Target, a putative pterin-4-alpha-carbinolamine dehydratase from Hyphomicrobiales: MFRGIFRTYGSPGKRVNLKPSPGSIESQFVKETNMSERLSREARSAAVNELSGWSEVAGREAIARTFTFRDFNEAFGFMARVALVAEKSDHHPEWRNVYRTVEVVLATHDAGGVTERDIKLAEAMNAIARQFGVI

Starting minibinder, 84 residues: GKSLAEKVLDIVYEYLPEGSMYPLYEGARNYLYMLMEERGMSEEEAAEKLIDDMDKALKGVSEYFEELVEELKEVLEEWREENS

Predicted complex (target, then binder):
């Protein structure tokens, strides 16, 4: 059965087995300290205000941006690089590509809203887009 | 039998299935049909264009990892000079 609907959830992320560095005490507490809390409305608004091109989604606790590139290869390359960042951080966007545009929505499903993980991914997406000249 | 477009998209889907990679598959599929339906390309012309554009796009991804490896080599060389 073919799907015509954008899927909004991602695959389970890869588990990272961090070996302690000499002098590191963090390996034992990685699970307990990796949870992101849902940002307050005020914190979310402040963070979004500093994110070029991002806005809050009406009627949903999420942030969104549409990136427009010069052509398909730039949009596709942007997505390929973002996908690597998403896998590394185990945090995945709700997104779709039509020709030279990429529509993105970020939210943290487990938190029921927007977290610092969404803000960090948005920052990474903006940084990657700047390499194509997209501010 | 399958058309060229279907064969191409089956291969793209095999590498970019459902999950975090699905938008890349969907983007490639939409582009292929746009080339044929809106720009009037034959299946062969559209497939070649899609392949060329994907190849160009993914060169940037390869270059990113090449930079990582070069930085790692530099760190190892510096460490060796300090510990020789």
């Amino acid at each position: 059965m073919f799907r015509g609907i954008f899927r909004t959830y991602g695959s389970p992320g890869k588990r990272v087995n961090l070996k302690p560095s000499p002098g590191s005490i963090e390996s034992q507490f990685v699970k307990e300290t990796n949870m992101s809390e849902r940002l307050s409305r005020e914190a979310r608004s402040a963070a979004v205000n500093e994110l070029s091109g991002w806005s809050e989604v009406a009627g949903r606790e999420a942030i969104a941006r549409t990136f427009t590139f010069r052509d398909f290869n730039e949009a596709f390359g942007f997505m390929a690089r973002v996908a690597l960042v998403a896998e590394k951080s185990d945090h995945h966007p709700e997104w779709r590509n039509v020709y030279r545009t990429v529509e993105v929505v970020l939210a943290t499903h487990d938190a029921g809203g927007v977290t610092e993980r969404d803000i960090k991914l948005a920052e990474a997406m903006n940084a990657i887009a700047r390499q194509f000249g997209v501010i | 039998g399958k058309s060229l477009a279907e064969k191409v998209l089956d291969i793209v889907y095999e590498y970019l299935p459902e999950g975090s990679m699905y938008p890349l598959y969907e983007g490639a599929r939409n582009y292929l049909y746009m080339l044929m339906e809106e720009r009037g390309m034959s299946e062969e012309e559209a497939a070649e264009k899609l392949i060329d554009d994907m190849d160009k796009a993914l060169k940037g991804v390869s270059e990113y990892f090449e930079e990582l490896v070069e930085e790692l080599k530099e760190v190892l060389e510096e460490w060796r000079e300090e510990n020789s």

The site centres on a target helix bearing F76, M79, A80, A83 and L84, flanked by aromatic F72, H92, W95 and Y99. The binder covers it mainly with helices 2 and 3. The structures and binding effects described here are plausible, but all are computed rather than measured.

Each mutant is compared with the baseline, the best design so far, and every edit is to the binder.

## Mutant 1

If E18→R + L58→Y were made, binding would probably be about the same. Originally, loop residue E18 lies against target R7, and L58 in helix 3 against target F76. The edits reverse a charge and add bulk, but the mutant's pose is too uncertain to interpret. Neither is kept.

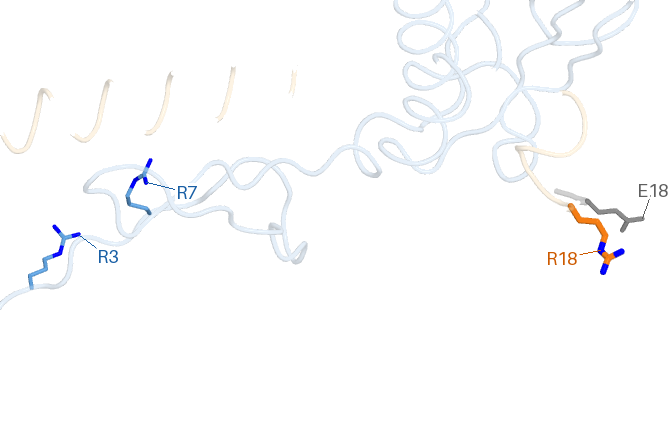
E18→R near target R3 and R7, with the old side chain gray, the new one orange and target residues blue. Here and below, any dashes link polar atoms that lie close in one sampled model; only those that persist from model to model count as bonds in the text.

## Mutant 2

For M34→F + F65→L, predicted affinity declines from the baseline. M34 in helix 2 rests on target Y99, and F65 in helix 4 on target L84. Both stay hydrophobic, so shape may matter, but no reliable pose shows which edit is responsible. Both are dropped.

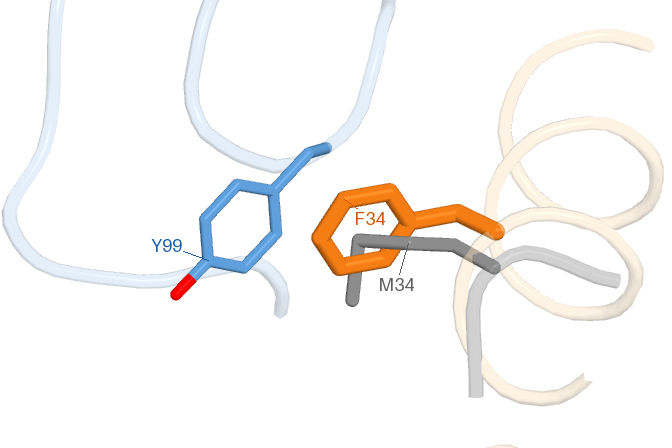
M34→F beside target Y99.

## Mutant 3

M21→F computes as flat for binding. In helix 2, the ring meets target A83 just as methionine does, while binder S20 adjusts its contacts with target E87 and H92. The larger side chain finds no new partner, and M21 stays.

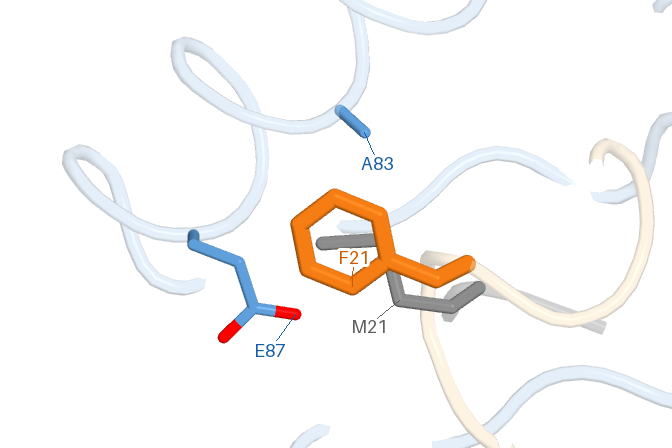
M21→F with target A83 and E87.

## Mutant 4

Set against the baseline, Y64→A is predicted to bind less well. Y64 in helix 4 only grazes target R81, which hardly explains the loss, and the mutant has no dependable pose. Tyrosine remains.

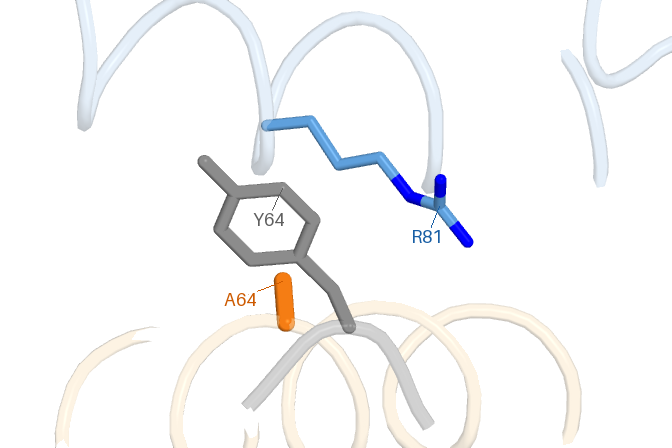
Y64→A near target R81.

## Mutant 5

With S20→D + Y31→V, binding would probably be compromised. Loop residue S20 hydrogen-bonds to target E87, which aspartate could repel. Y31 in helix 2 spans target F72 and Y99, a long reach for valine. The pose is unresolved, either edit could be costly, and both are discarded.

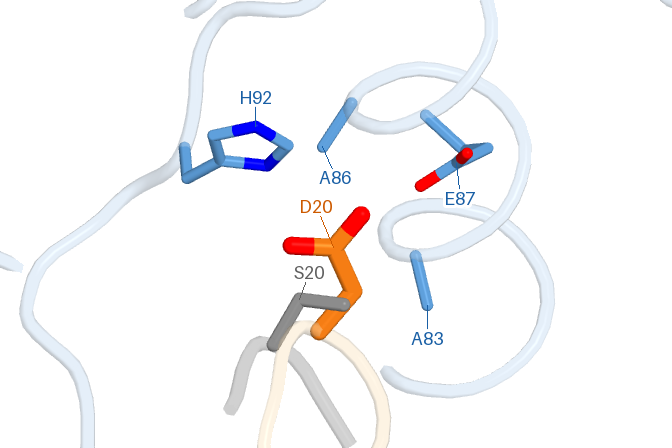
S20→D among target A83, A86, E87 and H92.

## Mutant 6

Y22→E brings no departure from the baseline in predicted affinity. The pose moves, but neither residue at this helix 2 position holds a steady contact with the target. The edit is not adopted.

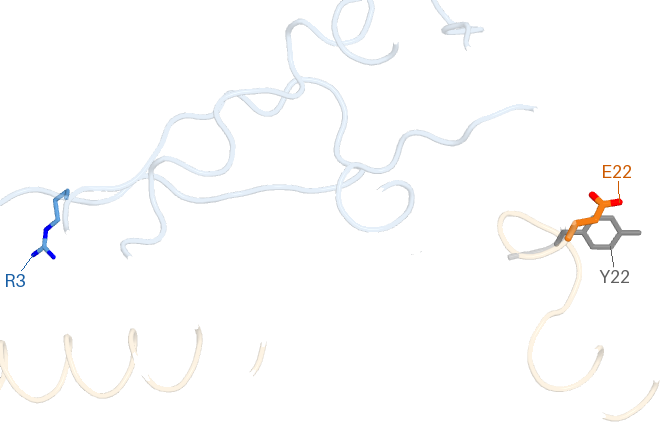
Y22→E with target R3.

## Mutant 7

The computed outcome of L16→M + G27→K is negative for binding. Loop residue L16 brushes target F76, and G27 in helix 2 sits close to target F72 and N97. Lysine may not fit there, though without a trustworthy pose or separate edits this is conjecture. The baseline stands.

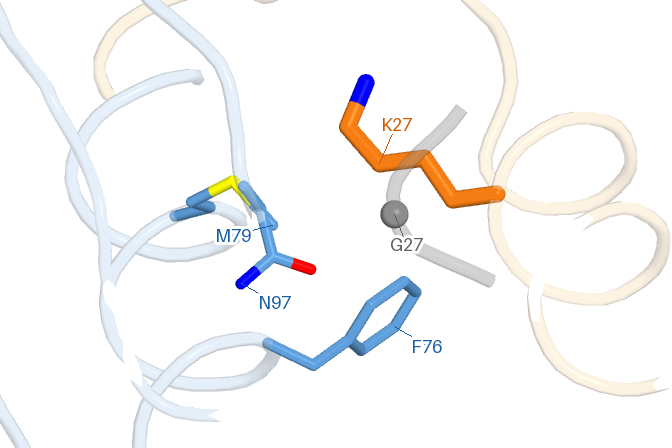
G27→K laid onto the baseline pose, with target F76, M79 and N97.

## Mutant 8

The S20→P mutant is predicted to bind better than the baseline. Serine's hydrogen bond to target E87 goes, while proline keeps the packing on target H92 and adds target Y9. Binder L58 loses touch with target F76. A compact ring that stiffens the loop and meets aromatic neighbours plausibly outweighs these losses. This becomes the baseline.

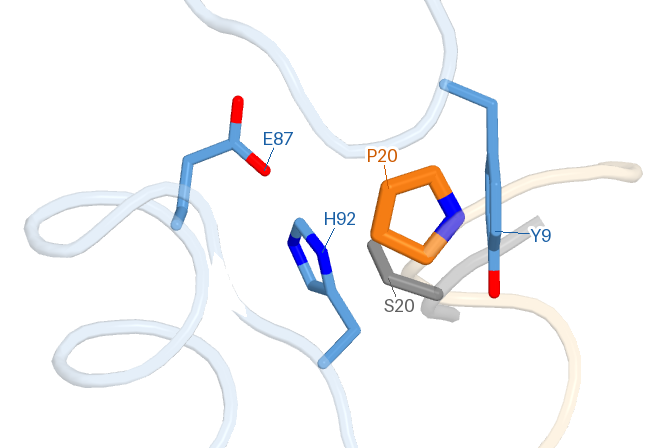
S20→P with target Y9, E87 and H92.

## Mutant 9

If P17→S + E71→D were made, binding would probably suffer. Neither position steadily touches the target, before or after, so contacts offer no explanation. A looser loop at 17 or a less stable helix 4 at 71 is possible. Both are left behind.

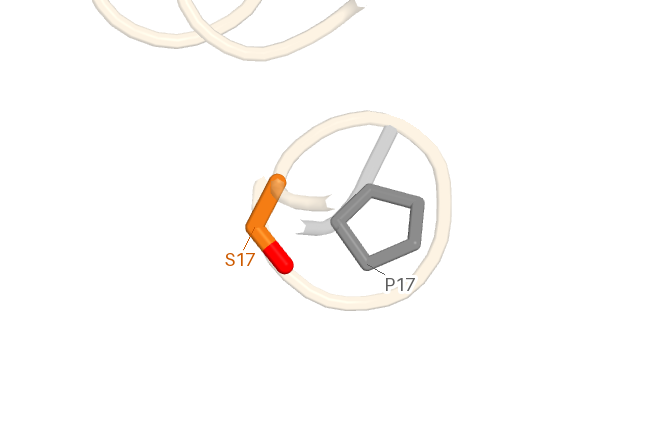
P17→S, with no target residue close enough to draw.

## Mutant 10

For M21→F, now beside P20, predicted affinity falls. The ring keeps methionine's contact with target A83 and also reaches target F6, so the contacts do not account for the decline. M21 is retained.

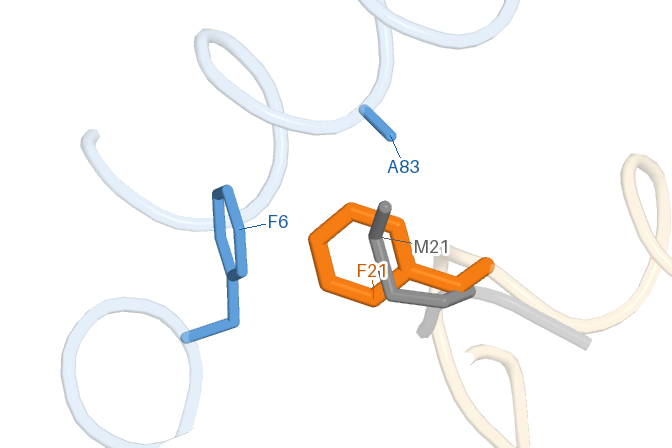
M21→F with target F6 and A83.

## Mutant 11

P20→Y + F65→L computes as negative for binding. Tyrosine replaces the proline nestled against target Y9 and H92, and leucine replaces the ring on target L84. Crowding or lost rigidity at 20 could contribute, but the pose is uncertain and F65→L confounds the comparison. Neither carries forward.

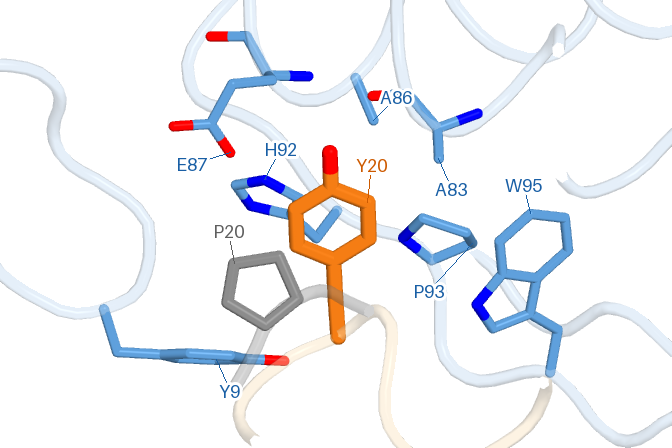
P20→Y laid onto the baseline pose, with target Y9, A83, E87, H92 and W95 among its neighbours.

## Mutant 12

Compared with the baseline, V12→I + F65→A is predicted to bind far better. Position 12 in helix 1 stays clear of the target, and alanine gives up F65's contact with target L84. The binder shifts: L58 regains target F76, and A57 and K59 form backbone hydrogen bonds with target R81.

Removing the ring may let the binder settle differently, or isoleucine may alter its internal packing. The effects cannot be separated, and both edits enter the baseline.

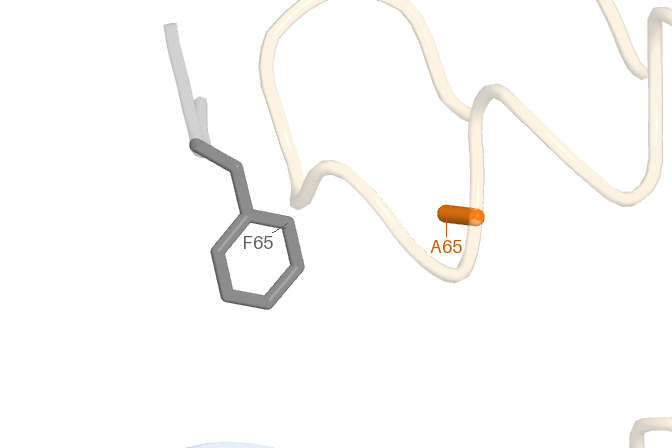
F65→A with the old binder laid onto the new pose and no target residue close enough to draw.

## Mutant 13

With G27→W, binding would probably be severely compromised. Glycine lies just within reach of target F72 and N97, and the mutant has no credible pose. Together with the earlier lysine mutant, this suggests that helix 2 passes too close to the target for a large side chain. G27 stays.

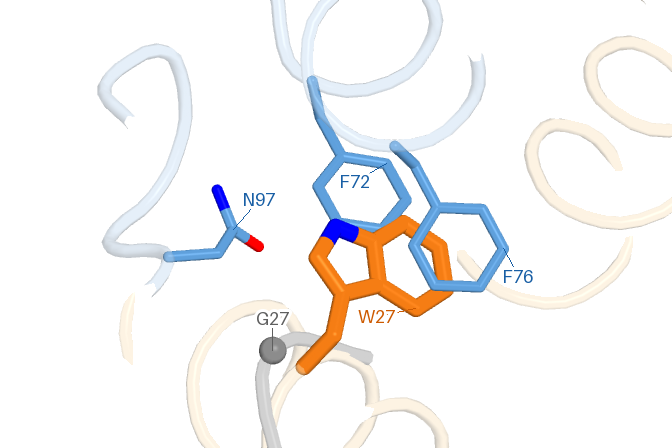
G27→W laid onto the baseline pose, with target F72, F76 and N97.

## Mutant 14

On this baseline, M21→F leaves predicted affinity essentially unchanged. The pose shifts and the ring extends from target A83 to L84 and E87. Binder P20 gains target A83 and A86, while binder V61 leaves target A80. Gains and losses may cancel, and the baseline holds.

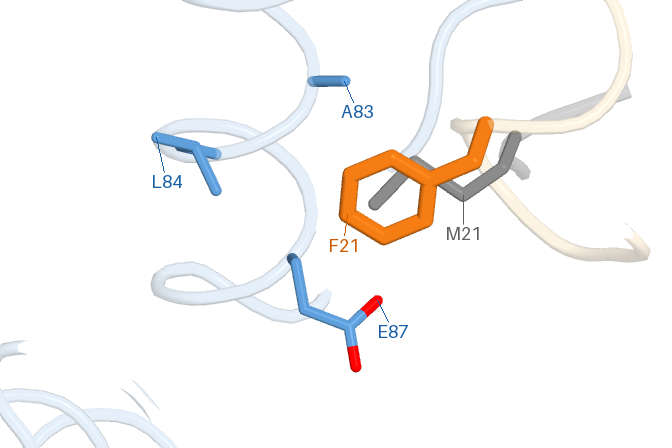
M21→F with the old binder laid onto the new pose, beside target A83, L84 and E87.

## Mutant 15

The computed outcome of M21→F + Y64→A is positive for binding. Where methionine meets only target A83, F21 also reaches target I5, F6, L84 and E87. Y64 has no steady contact, but A64 packs against target F6, as binder L58 now does. Binder P20 gains target A83.

Since M21→F alone is neutral on the same baseline, Y64→A makes the difference here, despite its predicted cost in the starting design. Trimming tyrosine plausibly makes room for the target's N-terminal loop to lie against F21. Both edits join the baseline.

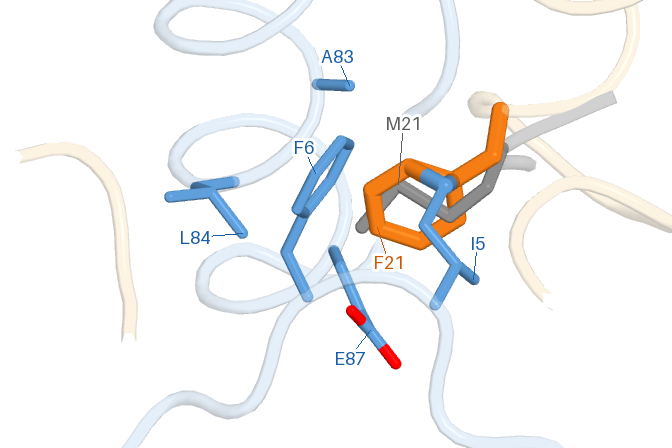
M21→F with target I5, F6, A83, L84 and E87.

## Mutant 16

The A28→R + A57→Q mutant is predicted to be far inferior. A28 in helix 2 skims target F72 and F76. A57 in helix 3 lies against target N73 and F76, its backbone bonded to target R81. Long polar side chains could crowd either spot, though no firm pose confirms this. Both alanines remain.

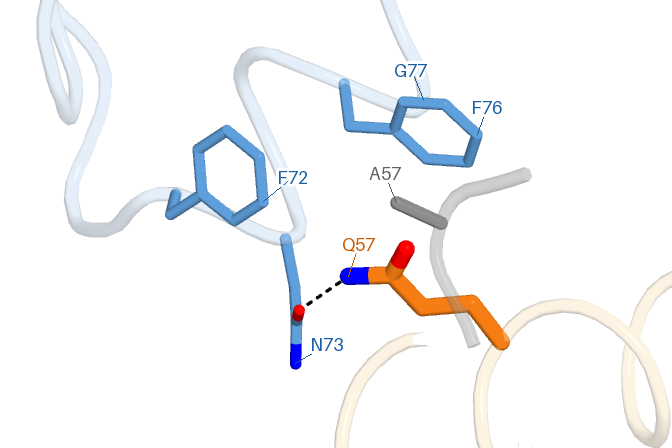
A57→Q with target F72, N73, F76 and G77.

## Mutant 17

If L58→Y were made, binding would probably be much weaker. Leucine bridges target F6 and F76, whereas tyrosine keeps only F76. The pose moves and binder P20 loses target A83. Mutant 1 tolerates this edit alongside E18→R, so the cost may arise from the newer packing around target F6. Leucine stays.

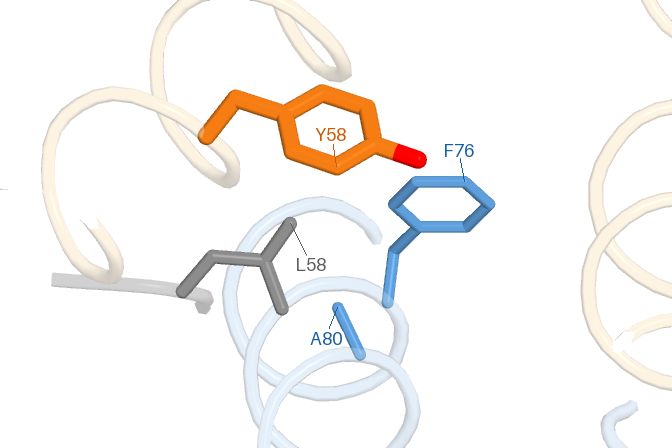
L58→Y with the old binder laid onto the new pose, beside target F76 and A80.

## Mutant 18

For L24→F + S62→F, predicted affinity drops steeply. L24 in helix 2 fits against target F76, M79 and A80, while loop residue S62 just reaches target F6. Either ring could overfill its space, but the mutant cannot be placed reliably. Neither edit is kept.

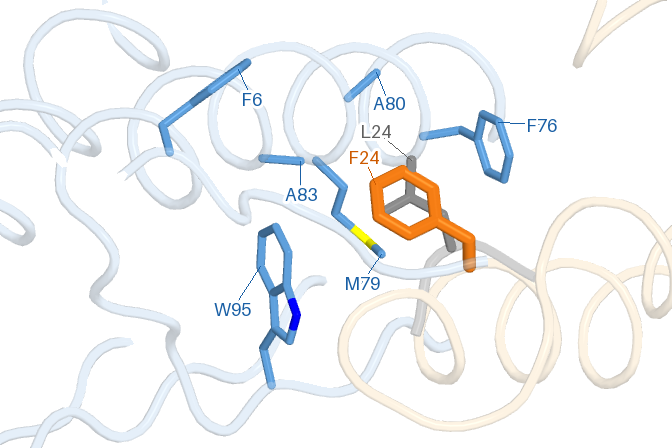
L24→F among target F6, F76, M79, A80, A83 and W95.

## Mutant 19

F21→M + M34→Y computes as negative for binding. Methionine keeps only target F6 of the ring's partners, and Y34 loses M34's contact with target Y99. Binder R39 no longer hydrogen-bonds to target Y99, binder P20 leaves target A83, and binder L58 leaves target F6. New hydrogen bonds from binder E14 and S62 to the backbone of target R3 and I5 apparently fail to compensate. Either edit may contribute, and both are dropped.

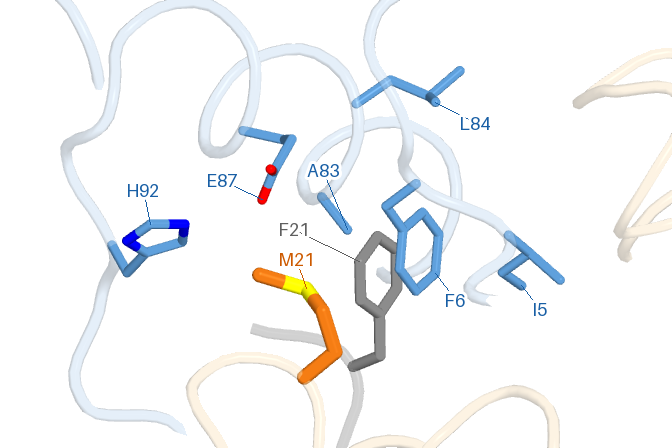
F21→M with target I5, F6, A83, L84, E87 and H92.

## What the target wants

The best design is mutant 15, which carries V12→I + S20→P + M21→F + Y64→A + F65→A. It has a confidently modelled interface and is predicted to bind far better than the start.

Final sequence: GKSLAEKVLDIIYEYLPEGPFYPLYEGARNYLYMLMEERGMSEEEAAEKLIDDMDKALKGVSEAAEELVEELKEVLEEWREENS

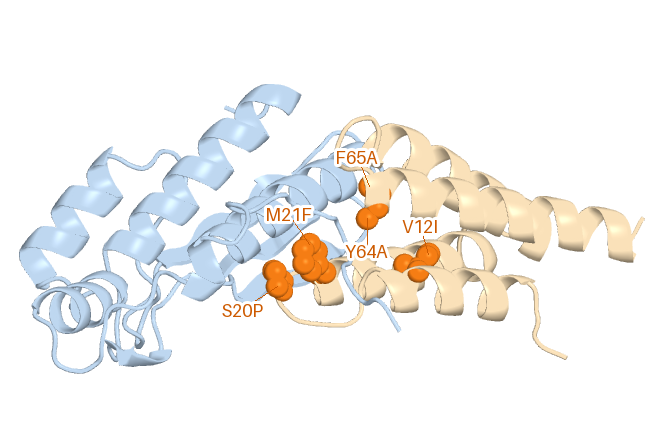
The final complex, target pale blue and binder pale orange, with side chains that differ from the start as orange spheres.

The predictions favor a closely fitted hydrophobic centre, with binder L24, M54, A57 and L58 around target F76. At one edge, binder Y31 and M34 pack on target Y99, and binder R39 hydrogen-bonds to it. At the other, rigid P20 sits by target H92, and aromatic F21 links the target's helix to its I5 and F6.

F21 appears useful only with small side chains at binder positions 64 and 65, both of which meet target F6 in the final model. The binder backbone at 57 and 59 should remain available to target R81.

The predictions most clearly disfavor bulk at binder position 27 and, in the final arrangement, tyrosine at 58. Larger residues at 24, 28, 57 and 62, and aromatics at 34, are also suspect, although those edits appear only in pairs.